Side-chain changes in a minibinder against an Anaerotignum head-tail connector protein

A tyrosine near the end of a helix marks this site on the Anaerotignum head-tail connector protein, offering a partner an aromatic ring, a hydroxyl and its own backbone. The site also includes several aspartates and a run of nonpolar side chains. All structures and binding outcomes described here are predictions, with no affinity measurements behind them.

Target sequence, possibly one domain of the protein: MKVSEITVKDCLEYCRAEADAETERFLQNALAAAKSYIKSRNAIDDAYMDDHEDLSIVVYILVADMYDNRSMTVTNGKENPTATTILKLHDKNFL

Starting minibinder, 93 residues: SEVEKLRKKLKKTDDPDEASKLLNQIADEALKEFKEEKKKAGDDKEKIKKVALKYIYAIIYSMQAVGMKFGAKVMRKFDNRVADTADEMMDLV

Here is the predicted structure of the unmutated complex.
Amino acid sequence: MKVSEITVKDCLEYCRAEADAETERFLQNALAAAKSYIKSRNAIDDAYMDDHEDLSIVVYILVADMYDNRSMTVTNGKENPTATTILKLHDKNFL
Amino acid sequence: SEVEKLRKKLKKTDDPDEASKLLNQIADEALKEFKEEKKKAGDDKEKIKKVALKYIYAIIYSMQAVGMKFGAKVMRKFDNRVADTADEMMDLV
């Protein structure tokens, strides 16, 4: 699954969240925030993210972390270790 | 390989506790098999990188499959363990 194909419904299912308007708005904003975070952190664009489907896993991880904390702070002060590991694979100096 | 046998079992499992055990087994076995393949590869760094990526992605996609089937909370029980195992493989490259 490409990053651009991830929907709010996919995020609801991943989080086991209720399908109501408030939750959907929160997840819509969390999905956008997760994508912006990854692009800024690794200095990549949407085309790169769609070419590397493992980054979809990072999006899901970040969205779920924001949902569990009810916070739009993507890392909440500390990056998720699995997200860090995957994002390291996409560091321009690693691979 | 044993990792692939375990991944097939994981796809069939409907019990989240059994899925958690299988994911741990996948991570442990992936590291073991990687070390064996690294030893056979000797000084071939490109082959070592390919084998490392193979096993790292076996762990990552298995974790995602658990998350999609049972929800994010079940998957989070293993975030540190999965990351530690994958990081060890990267360090050995």
């Amino acid at each position: 699954m490409k990053v651009s194909e991830i929907t709010v419904k996919d995020c609801l299912e991943y989080c086991r969240a209720e399908a109501d308007a408030e939750t959907e708005r929160f997840l819509q904003n969390a999905l956008a925030a997760a994508k912006s975070y990854i692009k800024s952190r690794n200095a990549i664009d949407d085309a790169y993210m769609d070419d590397h489907e493992d980054l979809s896993i990072v999006v899901y991880i970040l969205v779920a972390d924001m949902y569990d904390n009810r916070s739009m702070t993507v890392t909440n002060g500390k990056e998720n270790p699995t997200a860090t590991t995957i994002l390291k694979l996409h560091d321009k100096n690693f691979l | 390989s044993e990792v692939e046998k375990l991944r097939k079992k994981l796809k069939k499992t409907d019990d989240p506790d059994e899925a958690s055990k299988l994911l741990n087994q996948i991570a442990d076995e992936a590291l073991k098999e990687f070390k064996e393949e690294k030893k056979k590869a000797g000084d071939d760094k490109e082959k070592i990188k390919k084998v490392a990526l193979k096993y790292i992605y076996a762990i990552i996609y298995s974790m995602q499959a658990v998350g999609m089937k049972f929800g994010a909370k079940v998957m989070r029980k293993f975030d540190n363990r999965v990351a530690d195992t994958a990081d060890e493989m990267m360090d050995l490259v």

The binder meets the target with its third and fourth helices. Each candidate is built on the current lead, initially the starting design, and compared with it. A change is carried forward only where stated.

Tyr61Asn shortens a residue on binder helix 3 whose ring rests against target Ile57. The Tyr61Asn variant shows essentially unchanged predicted binding. Asparagine only grazes Ile57, which suggests that the ring's packing contributes little.

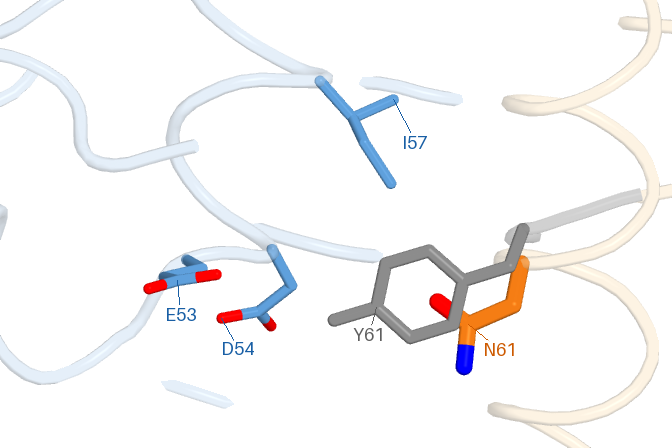
Tyr61Asn is shown with the old side chain in gray, the new one in orange, and target Glu53, Asp54 and Ile57 in blue. Each close-up shows one of several predicted models, with close polar atoms joined by dashes; the text counts only contacts that most of the models share.

Gly67Val adds a branched side chain on helix 3, where glycine hardly reaches target Tyr14. The change is predicted to impair binding. Valine packs against Tyr14, but binder Arg76 loses its contacts with target Ala64 and its salt bridge to Asp65. The added bulk may shift the binder enough to disturb helix 4.

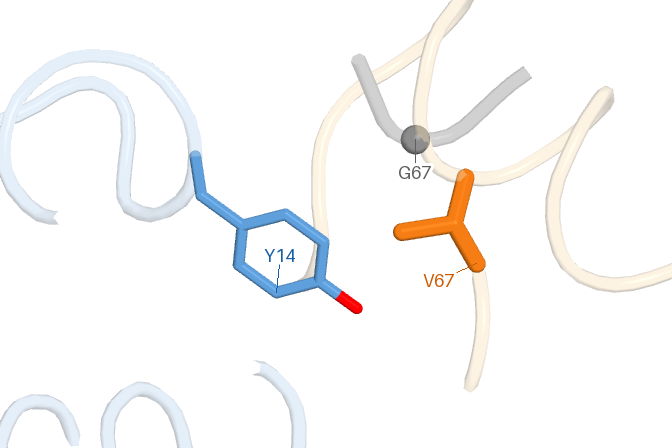
Gly67Val is shown beside target Tyr14.

Ile60Lys puts a charge on helix 3 in place of a side chain lying against target Ile57 and Ile86. Swapped into the current lead, it severely impairs predicted binding. No reliable arrangement of the complex emerges, so new contacts cannot be described. The cost of burying a charge among nonpolar residues is a plausible cause.

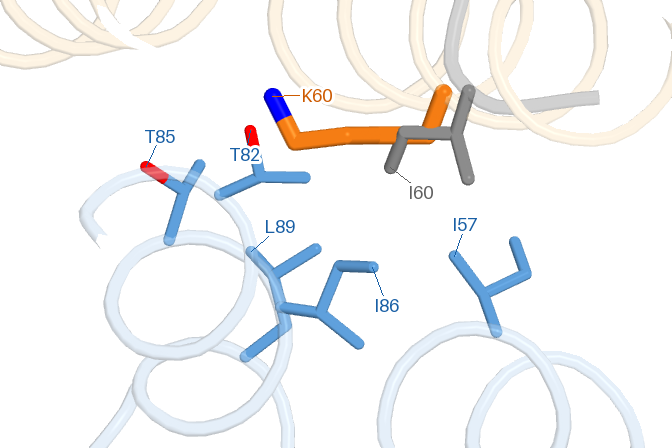
Ile60Lys is shown with target Ile57, Thr82, Thr85, Ile86 and Leu89.

Tyr57Arg replaces a helix 3 tyrosine that hydrogen-bonds to target Asp54 and packs against both Asp54 and Leu89. The variant shows about the same modelled binding. Despite its complementary charge, arginine only brushes Asp54, so the tyrosine's contacts appear dispensable.

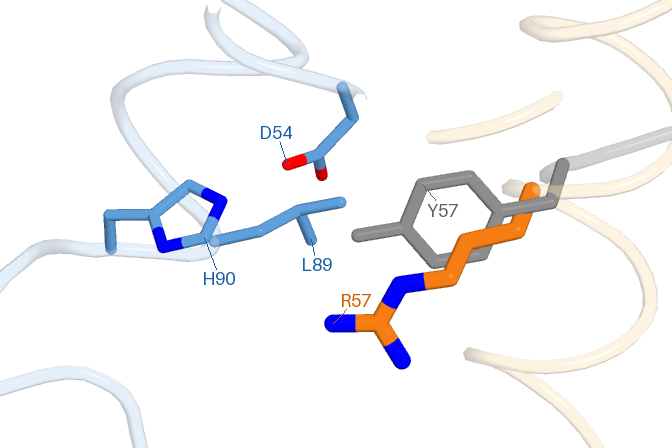
Tyr57Arg is shown with target Asp54, Leu89 and His90.

Met68Tyr alters a helix 3 residue that leans on target Tyr14 and hydrogen-bonds through its backbone to target Arg16. The change is expected to make little difference to binding. The new ring lies against target Tyr60 instead, while the backbone of binder Phe70 takes up a bond to Arg16. Gains and losses seem to cancel.

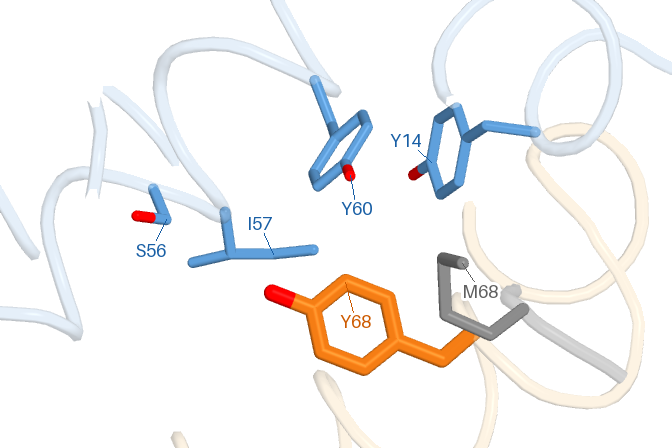
Met68Tyr is shown with target Tyr14, Ser56, Ile57 and Tyr60.

Gly67Leu places a longer nonpolar side chain at the helix 3 glycine that skims target Tyr14. Introduced into the current lead, it weakens computed binding. Leucine reaches target Tyr14 and Ile61, but hydrogen bonds from binder Ala72 to Tyr14 and from binder Asp79 to target Asn80 disappear. As with valine, local packing apparently comes at the expense of helix 4.

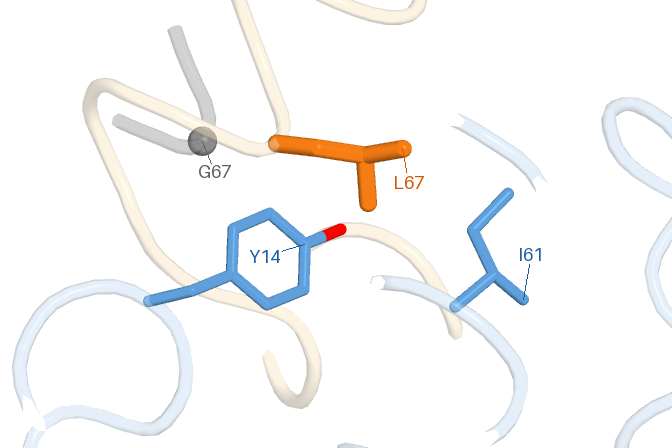
Gly67Leu is shown with target Tyr14 and Ile61.

Ala52Leu enlarges a helix 3 residue that has no consistent contact with the target. The variant shows improved predicted binding and becomes the current lead. Leucine takes over from binder Leu53 in packing against target Leu95, and binder Ile56 now meets target Leu89. The extended nonpolar contact probably outweighs the loss of binder Arg76's contacts with target Ala64.

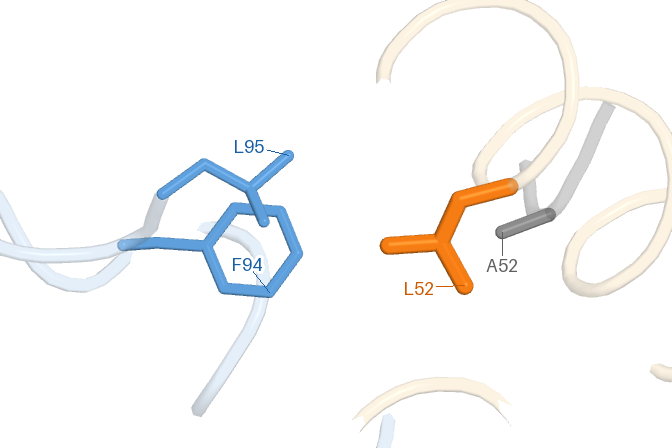
Ala52Leu is shown with target Phe94 and Leu95.

Ile60Ala trims the helix 3 isoleucine, which in the current lead sits against target Ile86. The change is predicted to impair binding greatly. Alanine touches target Asp54 instead, and binder Tyr57 and Tyr61 pick up contacts with target His52 and Glu53, respectively, as though the helix had slipped. Together with the lysine result, this suggests that position 60 needs both bulk and nonpolar character.

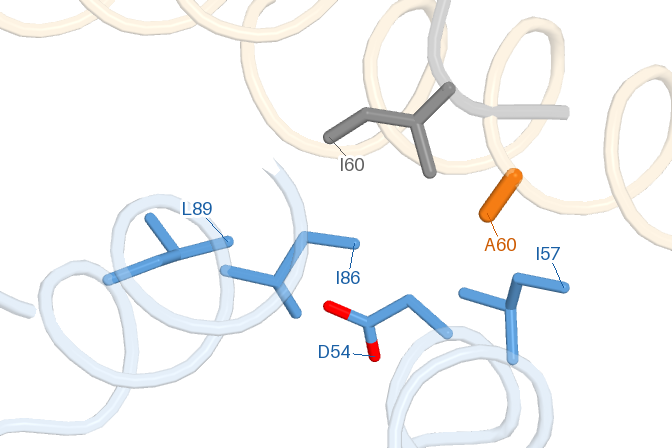
Ile60Ala is shown with target Asp54, Ile57, Ile86 and Leu89.

Ala72Met lengthens a helix 4 residue that touches target Tyr14 and shares a backbone-to-backbone hydrogen bond with it. Swapped into the current lead, it does not appreciably alter modelled binding. Methionine packs against Tyr14 and target Ala64, but the backbone bond is lost, as is binder Met75's packing against Tyr14. The exchange appears roughly even.

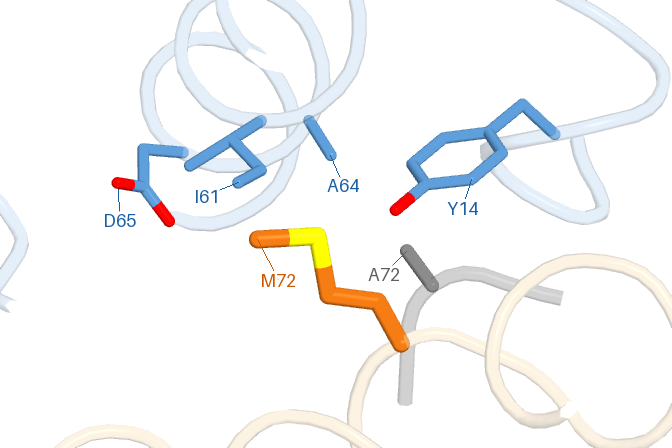
Ala72Met is shown with target Tyr14, Ile61, Ala64 and Asp65.

Gln64His substitutes a ring for a helix 3 amide that rests on target Ile57. The variant shows stronger predicted binding, and the change joins Ala52Leu in the current lead. Histidine keeps the Ile57 contact and adds one with target Tyr60. Its flat, polar ring may suit this aromatic neighbor better than a flexible glutamine does.

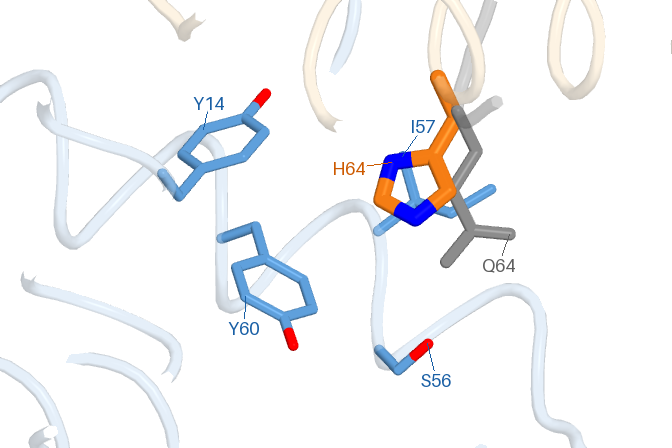
Gln64His is shown with target Tyr14, Ser56, Ile57 and Tyr60.

Gly67Glu brings an acidic side chain to the helix 3 glycine at the fringe of target Tyr14. The change is expected to leave binding about the same. Glutamate packs against Tyr14 and hydrogen-bonds to it, with no contacts lost elsewhere. A flexible, polar side chain may fit more easily than valine or leucine, although those were tested on an earlier lead.

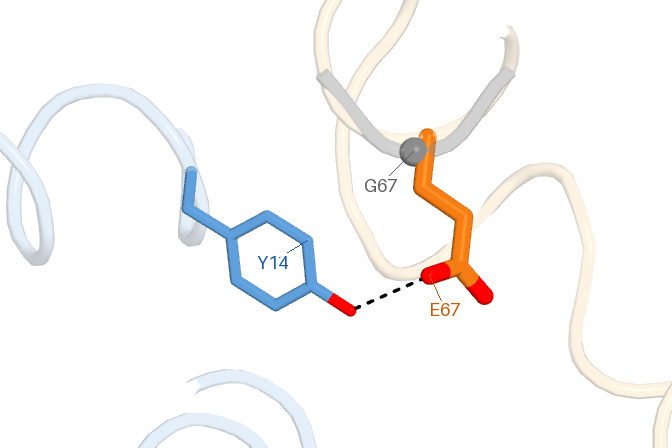
Gly67Glu is shown beside target Tyr14.

His64Leu exchanges the helix 3 ring that contacts target Ile57 and Tyr60 for an aliphatic side chain. Placed in the current lead, it sharply reduces predicted binding. Leucine retains Ile57 but misses Tyr60. Glutamine also lacks the Tyr60 contact, so lost polarity may add to the penalty; the contacts alone do not explain its size.

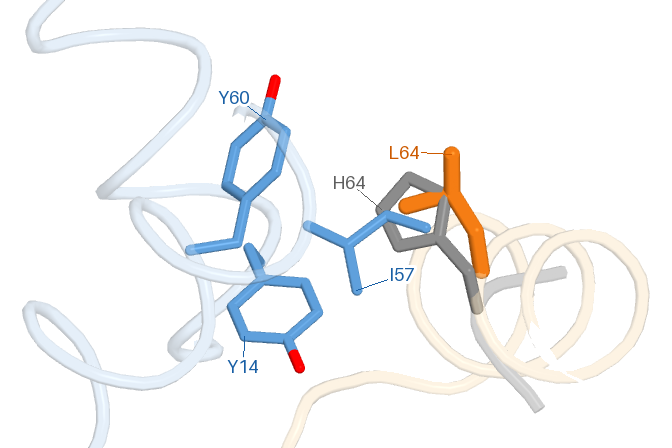
His64Leu is shown with target Tyr14, Ile57 and Tyr60.

Ala83Ser adds a hydroxyl to a helix 4 residue lying against target Pro81. The variant shows essentially unchanged computed binding. Serine keeps the same contact and nothing else shifts, suggesting that either small side chain fits.

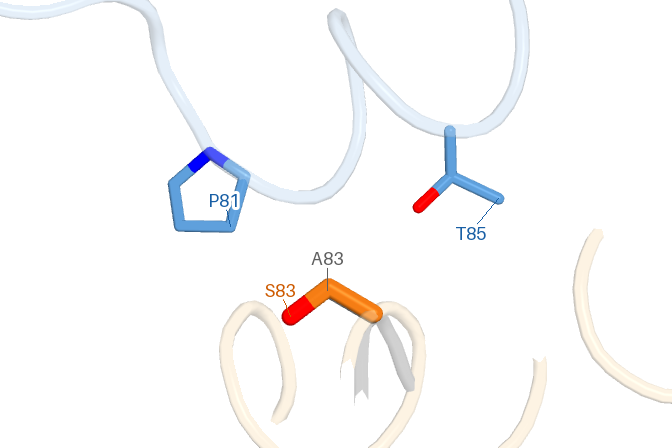
Ala83Ser is shown with target Pro81 and Thr85.

Ile56Arg introduces a long, charged side chain where helix 3 packs against target Leu89. The change is predicted to impair binding. Arginine still touches Leu89 and bonds to the backbone of target Thr85. However, binder Lys49 and Leu53 lose their packing against target Phe94 and Leu89, respectively, and the salt bridge from binder Asp87 to target Lys88 breaks. Arginine probably unsettles this largely nonpolar patch.

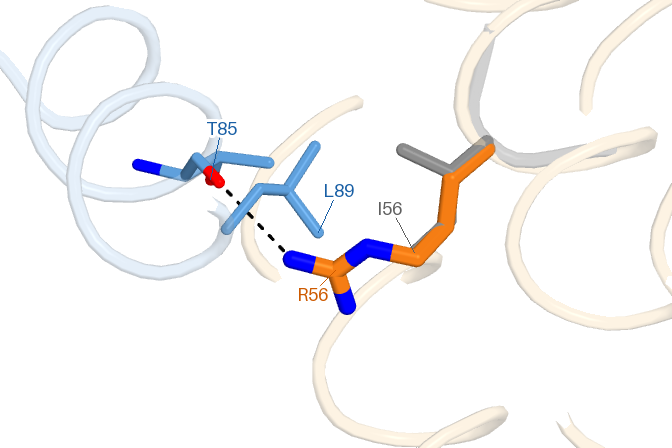
Ile56Arg is shown with target Thr85 and Leu89.

Tyr57Asn removes the helix 3 ring that contacts target Leu89 and hydrogen-bonds to target Asp54. Swapped into the current lead, it scarcely alters predicted binding. Asparagine makes only glancing contact with Asp54, while polar contacts elsewhere rearrange. This agrees with the arginine result in suggesting a tolerant position.

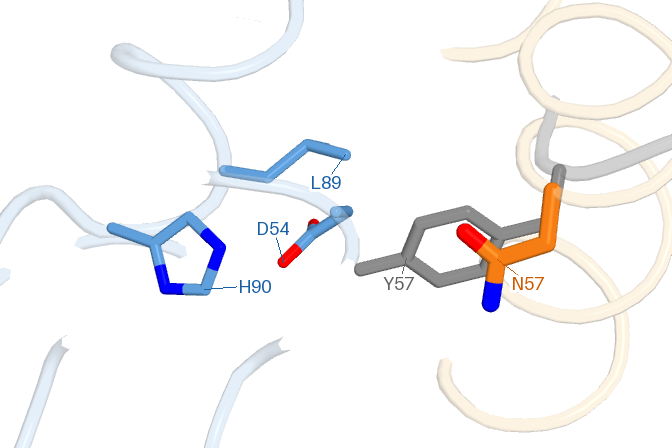
Tyr57Asn is shown with target Asp54, Leu89 and His90.

Met75Arg replaces a helix 4 methionine that, in the current lead, only brushes target Tyr14 and Ile61. The variant shows improved modelled binding and becomes the current lead. Arginine hydrogen-bonds to Tyr14 and packs against Ile61, so both its polar tip and its long stem probably contribute. Its charge may also ease the close approach of binder Asp79 to target Asp65 in this candidate.

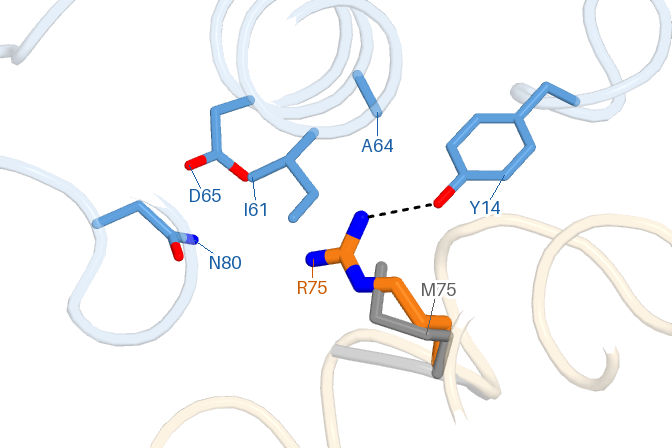
Met75Arg is shown with target Tyr14, Ile61, Ala64, Asp65 and Asn80.

The best design overall is Ala52Leu/Gln64His/Met75Arg. It is predicted to bind far better than the starting design, and its interface is modelled with confidence.

Its sequence is: SEVEKLRKKLKKTDDPDEASKLLNQIADEALKEFKEEKKKAGDDKEKIKKVLLKYIYAIIYSMHAVGMKFGAKVRRKFDNRVADTADEMMDLV

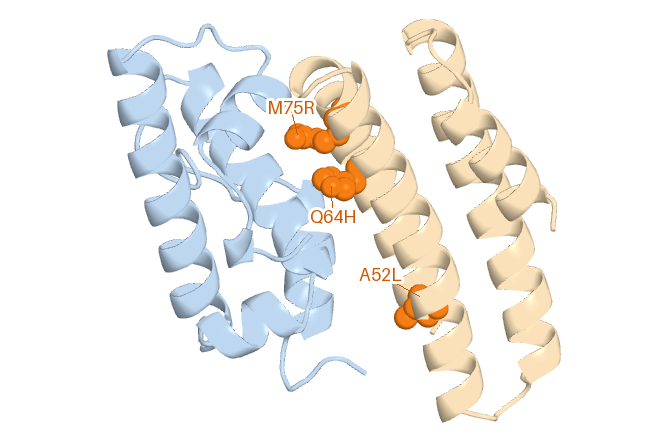
The whole final complex is shown with the target in pale blue, the binder in pale orange, and the side chains of Ala52Leu/Gln64His/Met75Arg as orange spheres.

Against this target, the predictions favor a nonpolar face on binder helix 3. Ile60 lies against target Ile86 and tolerates neither alanine nor lysine. Ile56 and Leu53 cover target Leu89, and Leu52 extends the face toward the end of the target chain, contacting Phe94 in the final model. At binder position 64, a polar ring that reaches target Ile57 and Tyr60 is preferred, with histidine the best residue tried.

On helix 4, the predictions favor a long, basic side chain at position 75 that spans target Tyr14 and Ile61. The final model also retains salt bridges from binder Arg76 to target Asp65 and Asp68 and from binder Asp87 to target Lys88, along with hydrogen bonds from binder Asp79 to target Asn80 and Thr82, although no candidate tests these residues directly. Binder positions 57, 61, 68, 72 and 83 accept the substitutions tried without clear gain, and position 67 accepts glycine or glutamate. The changes to avoid are positive charge at 56 or 60, a small side chain at 60, leucine at 64, and branched nonpolar bulk at 67.